A tryptophan on a beta strand, with tyrosines and acidic side chains for company, marks the site we are looking at. It belongs to our target, a lipocalin family protein from an uncultured Rikenella species, and the binder is a nanobody. Every structure and outcome here comes from computer prediction, and none has been tested in the laboratory.

The target: MTWEVYKTYYADEEGSEWDDEYGVAAGCQSFLIITANGTGAMEDIDEGNKHTTSFTYEIESGYVTITDSYGDTERWTVKSLTDKGLVLESICGNETLAIYYKRIK

The starting nanobody: QVKLEESGGGLVQAGRSLRLSCAASEHTHSILALGWFRQAPGKERESVAVIRYRSGRTSYADSVKGRFTISRDNAKKTLYLQMNSLKPEDTAVYYCAALYLFKTRWSSWGQGTQVTVSS

Predicted structure:
């Protein structure tokens, strides 16, 4: 399965709040590639420069935990999952970050 | 892991200015935002200024609006904080950090640079 970021969201208690758009028109693309057996890749394309990072993942009820190749672990709430869309969210203290994906494969 | 490094702190008299710098190595993930934070003795770390990486839009804590300016130089990959009209209340250790796509919180915190404003 391959997901493409189309929007990100951030908010904190100091009054910062924004959405950012992703995609070809925005000049930046980012993909989440999920393979069986708990592995995947993140692929970022920014002004023609491509970076790929491997990860492993574990799924719990309502959560996905992603461990990157540097050993950093990030736990995301699966706020929404449909056959066309995925929303990952993190609420840590007074900060909210959300990533909005559309399915492309 | 990305390493950020702050510099430019020091002791200054109230009403004067300082400019802080934050240098970054090559990032491995897409950056959503860069930010300056500060922590005074006995207080929690607080956000001071944020710049959205792609749009360049900025936001500021109310206590620094009109006095502080966040900016960045894409060619040098350097983040700046221009601090004008400094007050004793601005005394703190100042940190820079990055918010990345796929990270759940601000990360790549620098070691900090001390700013002390005397009356």
């Amino acid at each position: 399965m391959t997901w493409e970021v189309y929007k990100t969201y951030y908010a904190d208690e100091e009054g910062s709040e924004w959405d950012d758009e992703y995609g070809v028109a925005a000049g930046c693309q980012s993909f989440l590639i999920i393979t069986a057996n708990g592995t995947g890749a993140m692929e970022d394309i920014d002004e023609g420069n491509k970076h790929t990072t491997s990860f492993t993942y574990e799924i719990e009820s309502g959560y996905v935990t992603i461990t990157d190749s540097y050993g950093d672990t990030e736990r995301w709430t699966v706020k929404s999952l449909t056959d066309k869309g995925l929303v990952l969210e993190s609420i840590c203290g007074n900060e909210t970050l959300a990533i909005y994906y559309k399915r492309i494969k | 892991q990305v390493k950020l490094e702050e510099s430019g702190g020091g002791l200054v008299q109230a009403g004067r200015s300082l400019r802080l710098s934050c240098a970054a190595s090559e990032h491995t993930h897409s950056i959503l935002a860069l930010g300056w934070f500060r922590q005074a003795p006995g207080k929690e770390r607080e956000s001071v200024a944020v710049i959205r990486y792609r749009s360049g839009r900025t936001s500021y804590a109310d206590s620094v609006k009109g006095r502080f300016t966040i900016s960045r130089d894409n060619a040098k990959k350097t983040l700046y904080l221009q601090m004008n009209s400094l007050k004793p209340e601005d005394t703190a250790v100042y940190y820079c950090a990055a918010l990345y796509l796929f990270k759940t919180r601000w990360s790549s915190w620098g070691q900090g640079t001390q700013v002390t404003v005397s009356s």

We number each chain sequentially, without an antibody numbering scheme. That tryptophan is the target's W18, and the binder's A33, V50 and R52 lie against it. The binder's CDR3 stretches from the target's Y10, past M42, to W76 and E74. Each candidate is built on the best design so far, the incumbent, and judged against it.

We begin in CDR3 with K103V, and predicted binding worsens. The lysine forms salt bridges with the target's D68, D72 and E74, whereas valine only grazes E74, W76 and L97. A short, neutral side chain probably has little to offer this acidic patch.

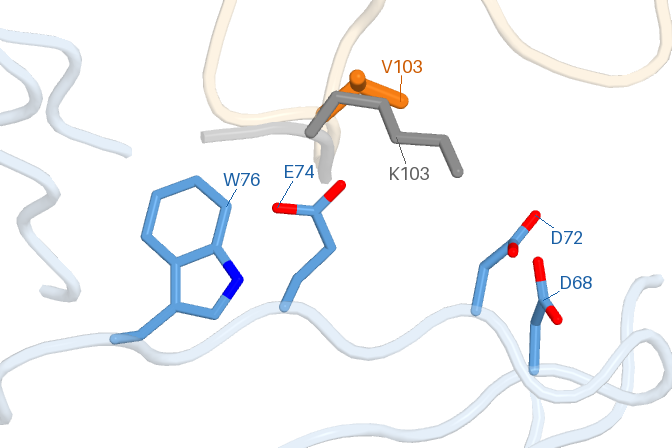
K103V beside the target's D68, D72, E74 and W76, with the old side chain gray, the new one orange and target residues blue. Dashes in these pictures mark polar contacts in a single prediction; the text goes by what most predictions agree on, which may be fewer bonds.

Introduce R52Y in CDR2 and what you get is a decline in predicted binding. Arginine rests on the target's W18 and pairs with D20. Tyrosine contacts Y10 and E17 instead, and the binder's A33 and V50 lose W18 as well. Arginine seems to suit a spot with both a ring to lie on and a carboxylate to meet.

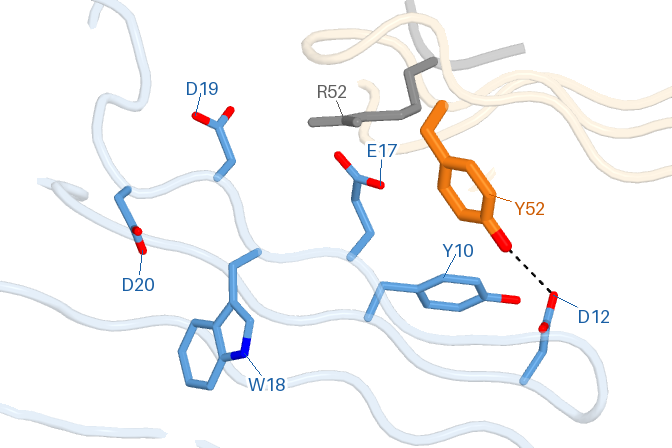
R52Y with the target's Y10, E17, W18 and D20.

With R57I applied, also in CDR2, binding is predicted to be enhanced. Neither side chain holds a steady contact with the target. Over in CDR3, the binder's R105 picks up the target's C92, but the contacts do not really explain the gain. This candidate becomes the incumbent.

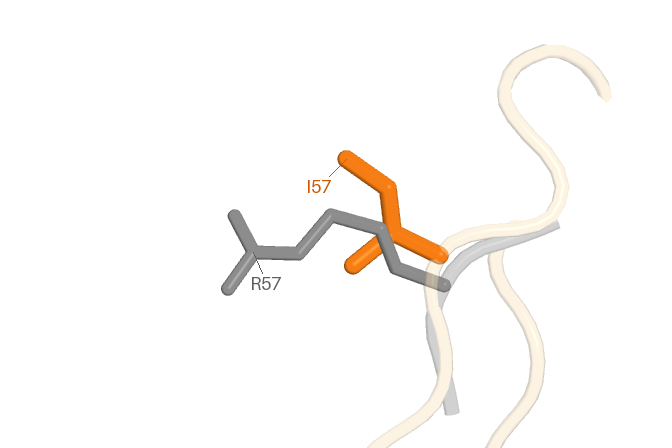
R57I, with no target residue close enough to draw.

Compared with the incumbent, the binder carrying R52W+R54T+W106Y shows a large loss of predicted affinity. No reliable pose emerges, so we cannot describe new contacts. The two CDR2 arginines make salt bridges to the target's D20 and D46, and W106 in CDR3 hydrogen-bonds to its Y10. Losing those charges could be costly, but we cannot single out any change.

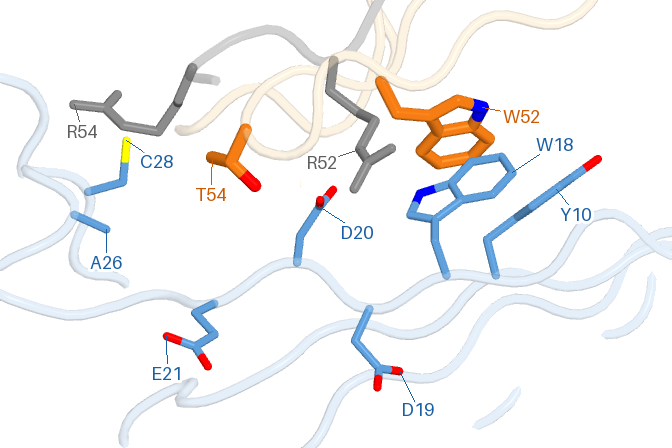
R52W and R54T with the target's Y10, W18, D20 and C28.

The computed verdict on V50L+F102L+W106F is improved binding. In CDR2, leucine 50 keeps valine's contact with the target's W18 and extends to Y10. In CDR3, leucine 102 touches I66 and W76 as well as the M42 that phenylalanine touches. Phenylalanine 106 stays against Y10, though without tryptophan's hydrogen bond. Better-fitting hydrophobic side chains are a plausible reason, but the credit belongs to the group, and we carry all three forward.

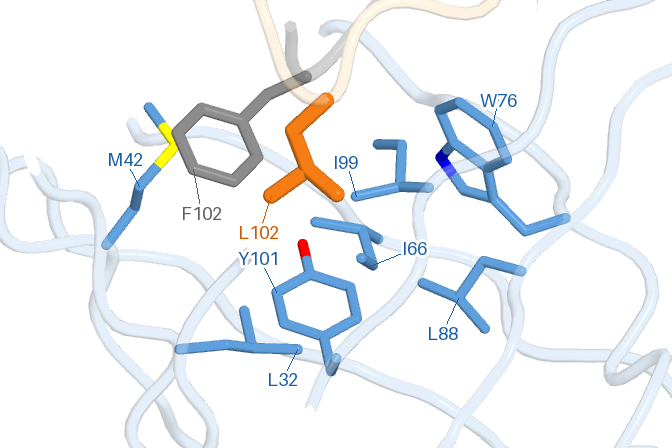
F102L among the target's M42, I66, W76 and L88.

Next comes R54K in CDR2, and predicted binding improves. Lysine preserves arginine's contact with the target's C28 and its salt bridge to D46, and adds a bridge to E47. The compact charged tip may fit better between those carboxylates. The binder's I57 also settles against the target's D20, and we have a new incumbent.

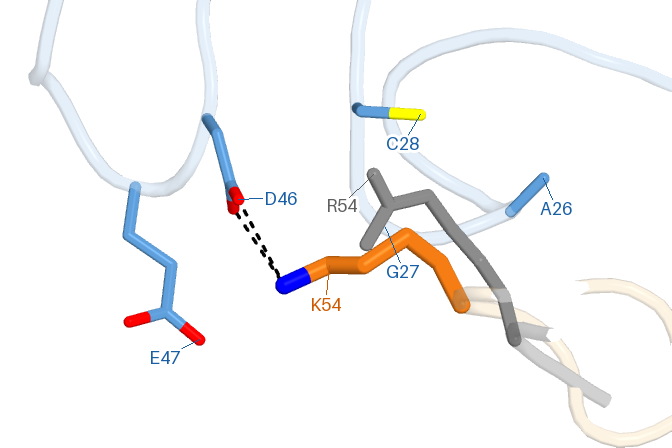
R54K with the target's C28, D46 and E47.

Introduce L99W in CDR3 and you get a steep decline in predicted binding. Leucine lies against the target's W18 and L97; tryptophan keeps L97 but trades W18 for Y10. The binder's L32 loses W18 too, which suggests that the bulky ring disturbs the packing around it.

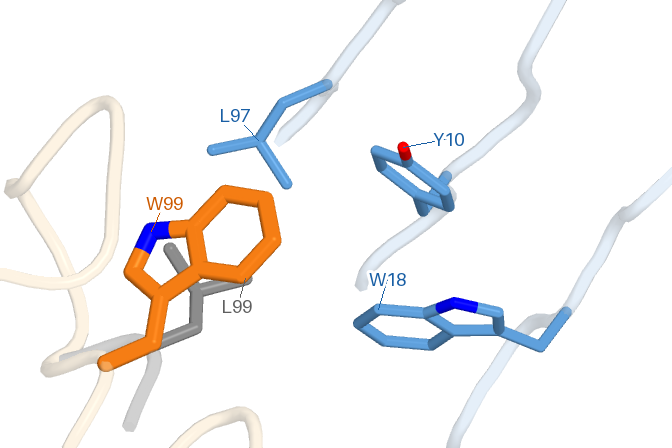
L99W with the target's Y10, W18 and L97.

With T104S applied in CDR3, binding is expected to be roughly maintained. Serine keeps threonine's hydrogen bonds to the target's E74, including the one through the backbone, while giving up the packing against E74, W76 and S90. Those bonds apparently matter more than the methyl group. The incumbent stays, with its threonine.

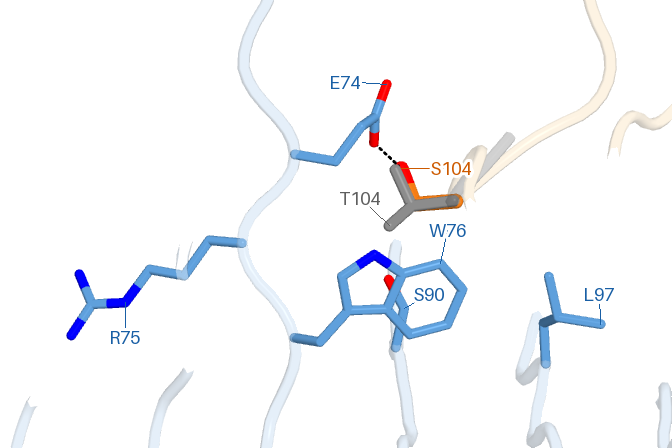
T104S with the target's E74, W76 and S90.

Against the incumbent, the binder carrying L101M shows a gain in predicted affinity. This CDR3 leucine touches the target's Y22, M42 and I99. Methionine retains them and also reaches the target's V5 and S30, so its longer, flexible chain probably fills this largely hydrophobic space more fully. We keep it, even though the binder's K103 loses its salt bridge to E74.

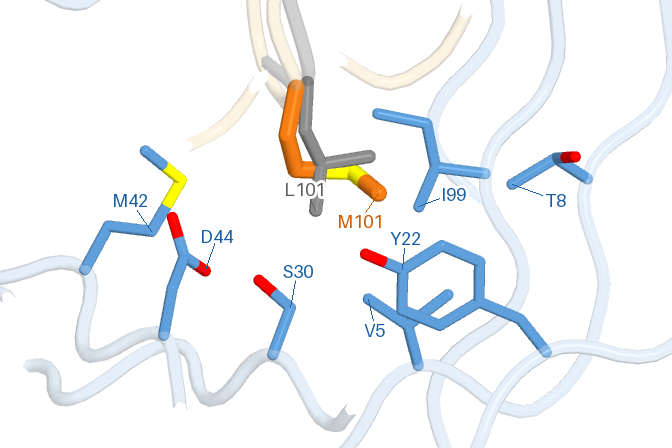
L101M among the target's V5, Y22, S30, M42 and I99.

For H29P+K54R+T104K, the computed verdict is greatly reduced binding. The pose shifts. In CDR1, proline loses histidine's contact with the target's H51 and merely brushes D44. Arginine 54 abandons the salt bridges to D46 and E47, turning toward D20, Y22 and the backbone of A26. Lysine 104 still touches E74 but lacks threonine's hydrogen bonds. We already know that arginine is the less favored residue at 54, but we cannot apportion a loss this large.

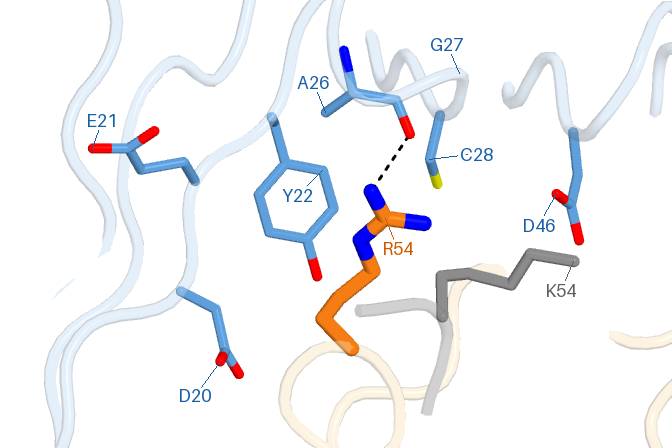
K54R with the target's D20, Y22, A26, C28 and D46.

Now consider R105W in CDR3: predicted binding worsens sharply. Arginine lies against the target's C92, while tryptophan moves onto E95, and several binder contacts with S16 and D20 disappear. Removing a positive charge near an acidic surface may contribute, though the arginine shows no salt bridge and the local contacts explain little.

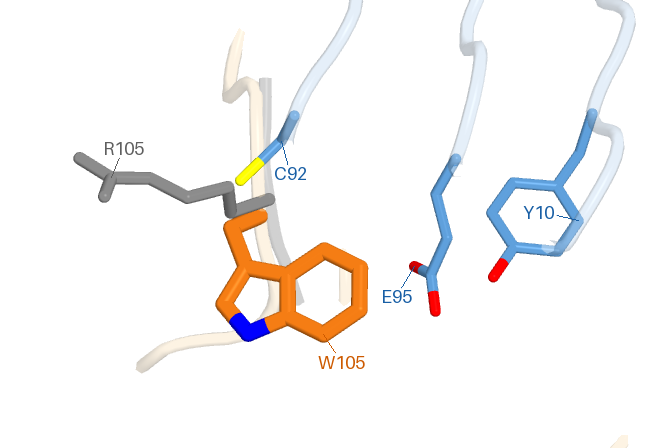
R105W with the target's Y10, C92 and E95.

Introduce F106L, one position along, and you get a large drop in predicted binding. Phenylalanine rests against the target's Y10, but leucine finds no lasting partner. The pose shifts, and the binder's L32 comes off W18. Since tryptophan also reaches Y10 from here, an aromatic ring seems to be what maintains this contact.

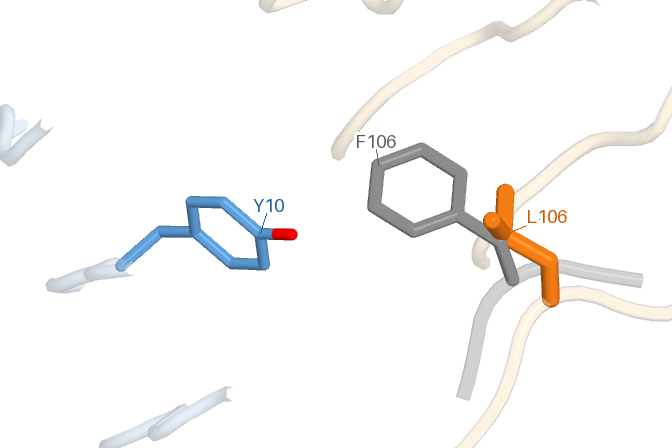
F106L beside the target's Y10.

With T104P applied, binding is predicted to be greatly reduced. Proline preserves threonine's packing against the target's E74, W76 and S90, yet loses the hydrogen bonds to E74, having neither a hydroxyl nor a backbone NH. Recall that serine keeps the bonds, sheds the packing and holds level. Together they point to the hydrogen bonds, although proline may also strain the loop.

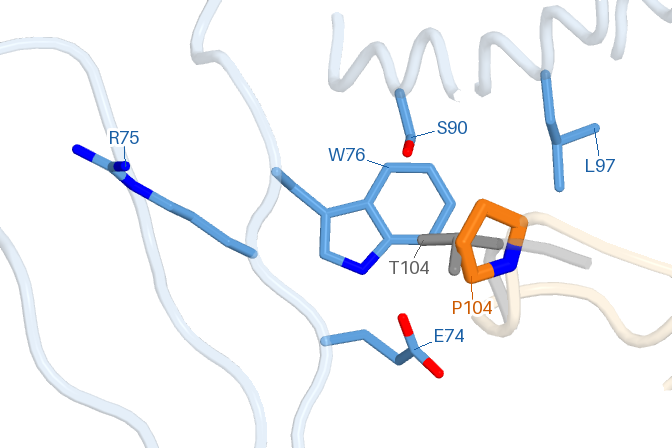
T104P with the target's E74, W76 and S90.

Relative to the incumbent, the binder carrying L50W in CDR2 shows a large loss of predicted affinity. Leucine spans the target's Y10, S16 and W18, whereas tryptophan touches only W18. The binder's framework residue S47 also loses its hydrogen bonds to D12 and S16. The ring is probably too big to let these surfaces close.

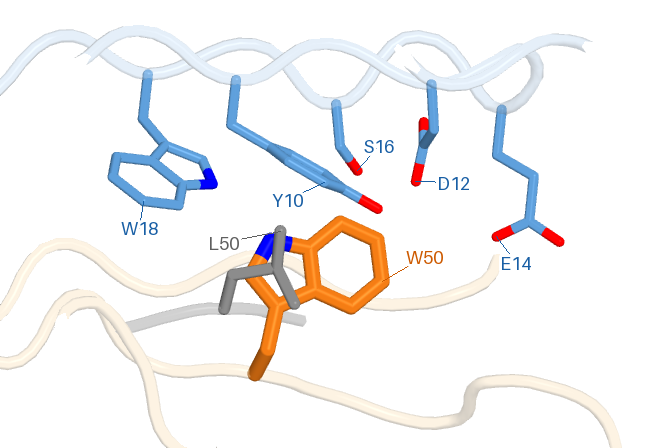
L50W with the target's Y10, D12, S16 and W18.

The computed verdict on S59E, also in CDR2, is much weaker binding. Serine just skims the target's E17 and W18. Glutamate makes no steady contact, and the binder adopts a different pose. Repulsion from E17 and its acidic neighbors is a reasonable guess, and added size may also count.

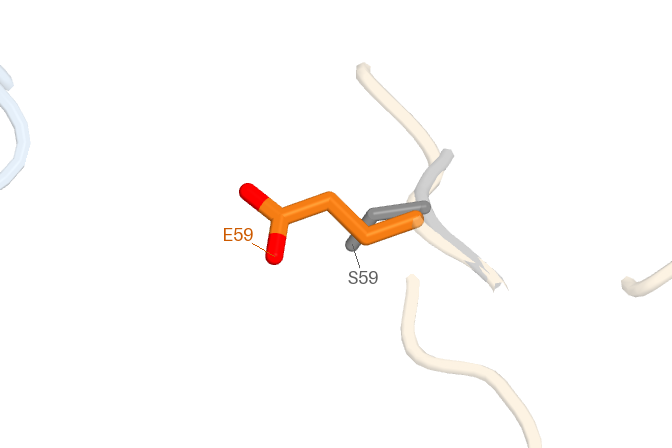
S59E, with the old binder laid onto the new pose and no target residue close enough to draw.

We return to position 50 with L50S, and predicted binding falls a long way. Serine holds none of leucine's contacts with the target's Y10, S16 and W18, and the pose shifts. With tryptophan apparently too large and serine too small and polar, this position seems to call for a medium-sized aliphatic side chain.

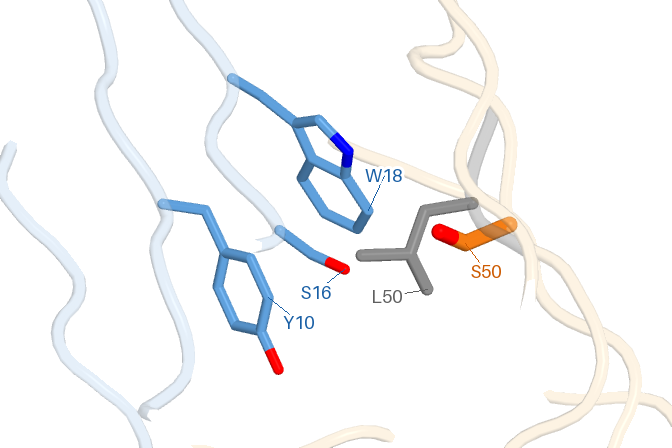
L50S with the target's Y10, S16 and W18.

Introduce S59H and the result is a decline in predicted binding. Where serine hardly touches the target, histidine lies against E17 and W18 and hydrogen-bonds to the backbone of E17. The binder's I57, meanwhile, loses the target's D20. More contact at one position need not help, perhaps because the larger side chain displaces its neighbors.

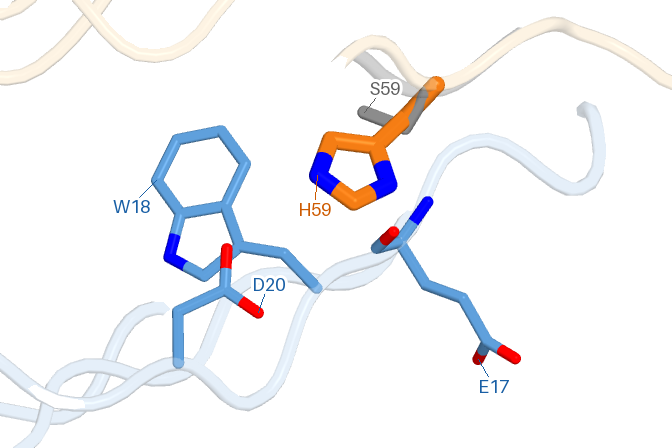
S59H with the target's E17, W18 and D20.

With S59F applied, binding is expected to be greatly reduced. Phenylalanine leaves serine's place near the target's E17 and W18 to lie along E14, G15 and S16. The binder's S47 loses its hydrogen bond to S16, and its L32 loses W18. Acidic, polar and hydrophobic replacements all fare worse here, and all are larger than serine, which suggests limited room.

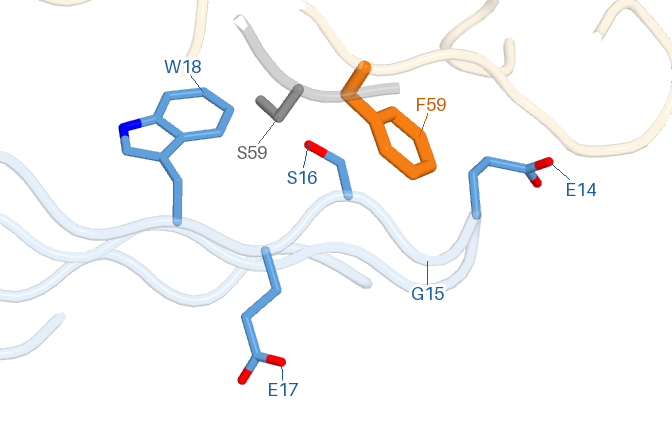
S59F with the target's E14, G15, S16, E17 and W18.

The best design overall is therefore the L101M candidate, which carries V50L+R54K+R57I+L101M+F102L+W106F. Its modelled interface is confident, and it is predicted to bind far better than the starting nanobody.

Its sequence: QVKLEESGGGLVQAGRSLRLSCAASEHTHSILALGWFRQAPGKERESVALIRYKSGITSYADSVKGRFTISRDNAKKTLYLQMNSLKPEDTAVYYCAALYMLKTRFSSWGQGTQVTVSS

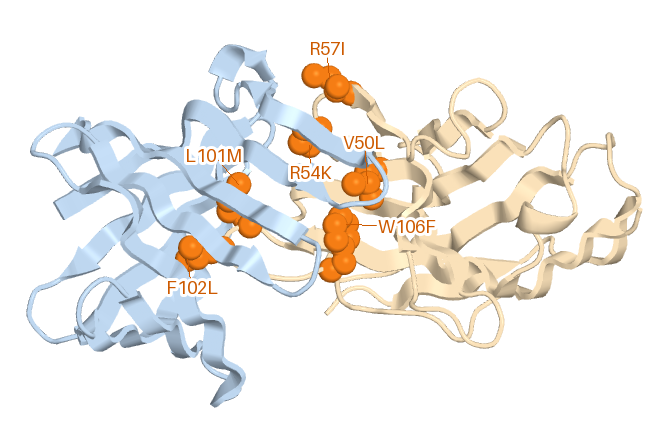
The final complex, with the target pale blue, the binder pale orange and side chains that differ from the start shown as orange spheres.

So what does this target want? The predictions favor closely fitted hydrophobic side chains, with positive charges placed at its acidic patches. Around the target's W18 and Y10, that means leucine at binder positions 50 and 99 and an aromatic ring at 106, where phenylalanine serves. Near the target's M42, it means a long, flexible methionine at 101, beside a leucine at 102 that was only tested in combination.

For the acidic patches, the predictions favor the binder's R52 facing D20, K54 between D46 and E47, and K103 near D68 and E74. Position 104 does best with a small hydroxyl side chain and a backbone free to hydrogen-bond to the target's E74. Isoleucine at 57 and arginine at 105 are also preferred, for less clear reasons.

The same predictions argue against tryptophan at 50, 99 or 105, serine at 50, leucine at 106 and proline at 104. They also discourage removing the charge at 52 or 103, or enlarging the serine at 59, even when the larger side chain makes new contacts of its own.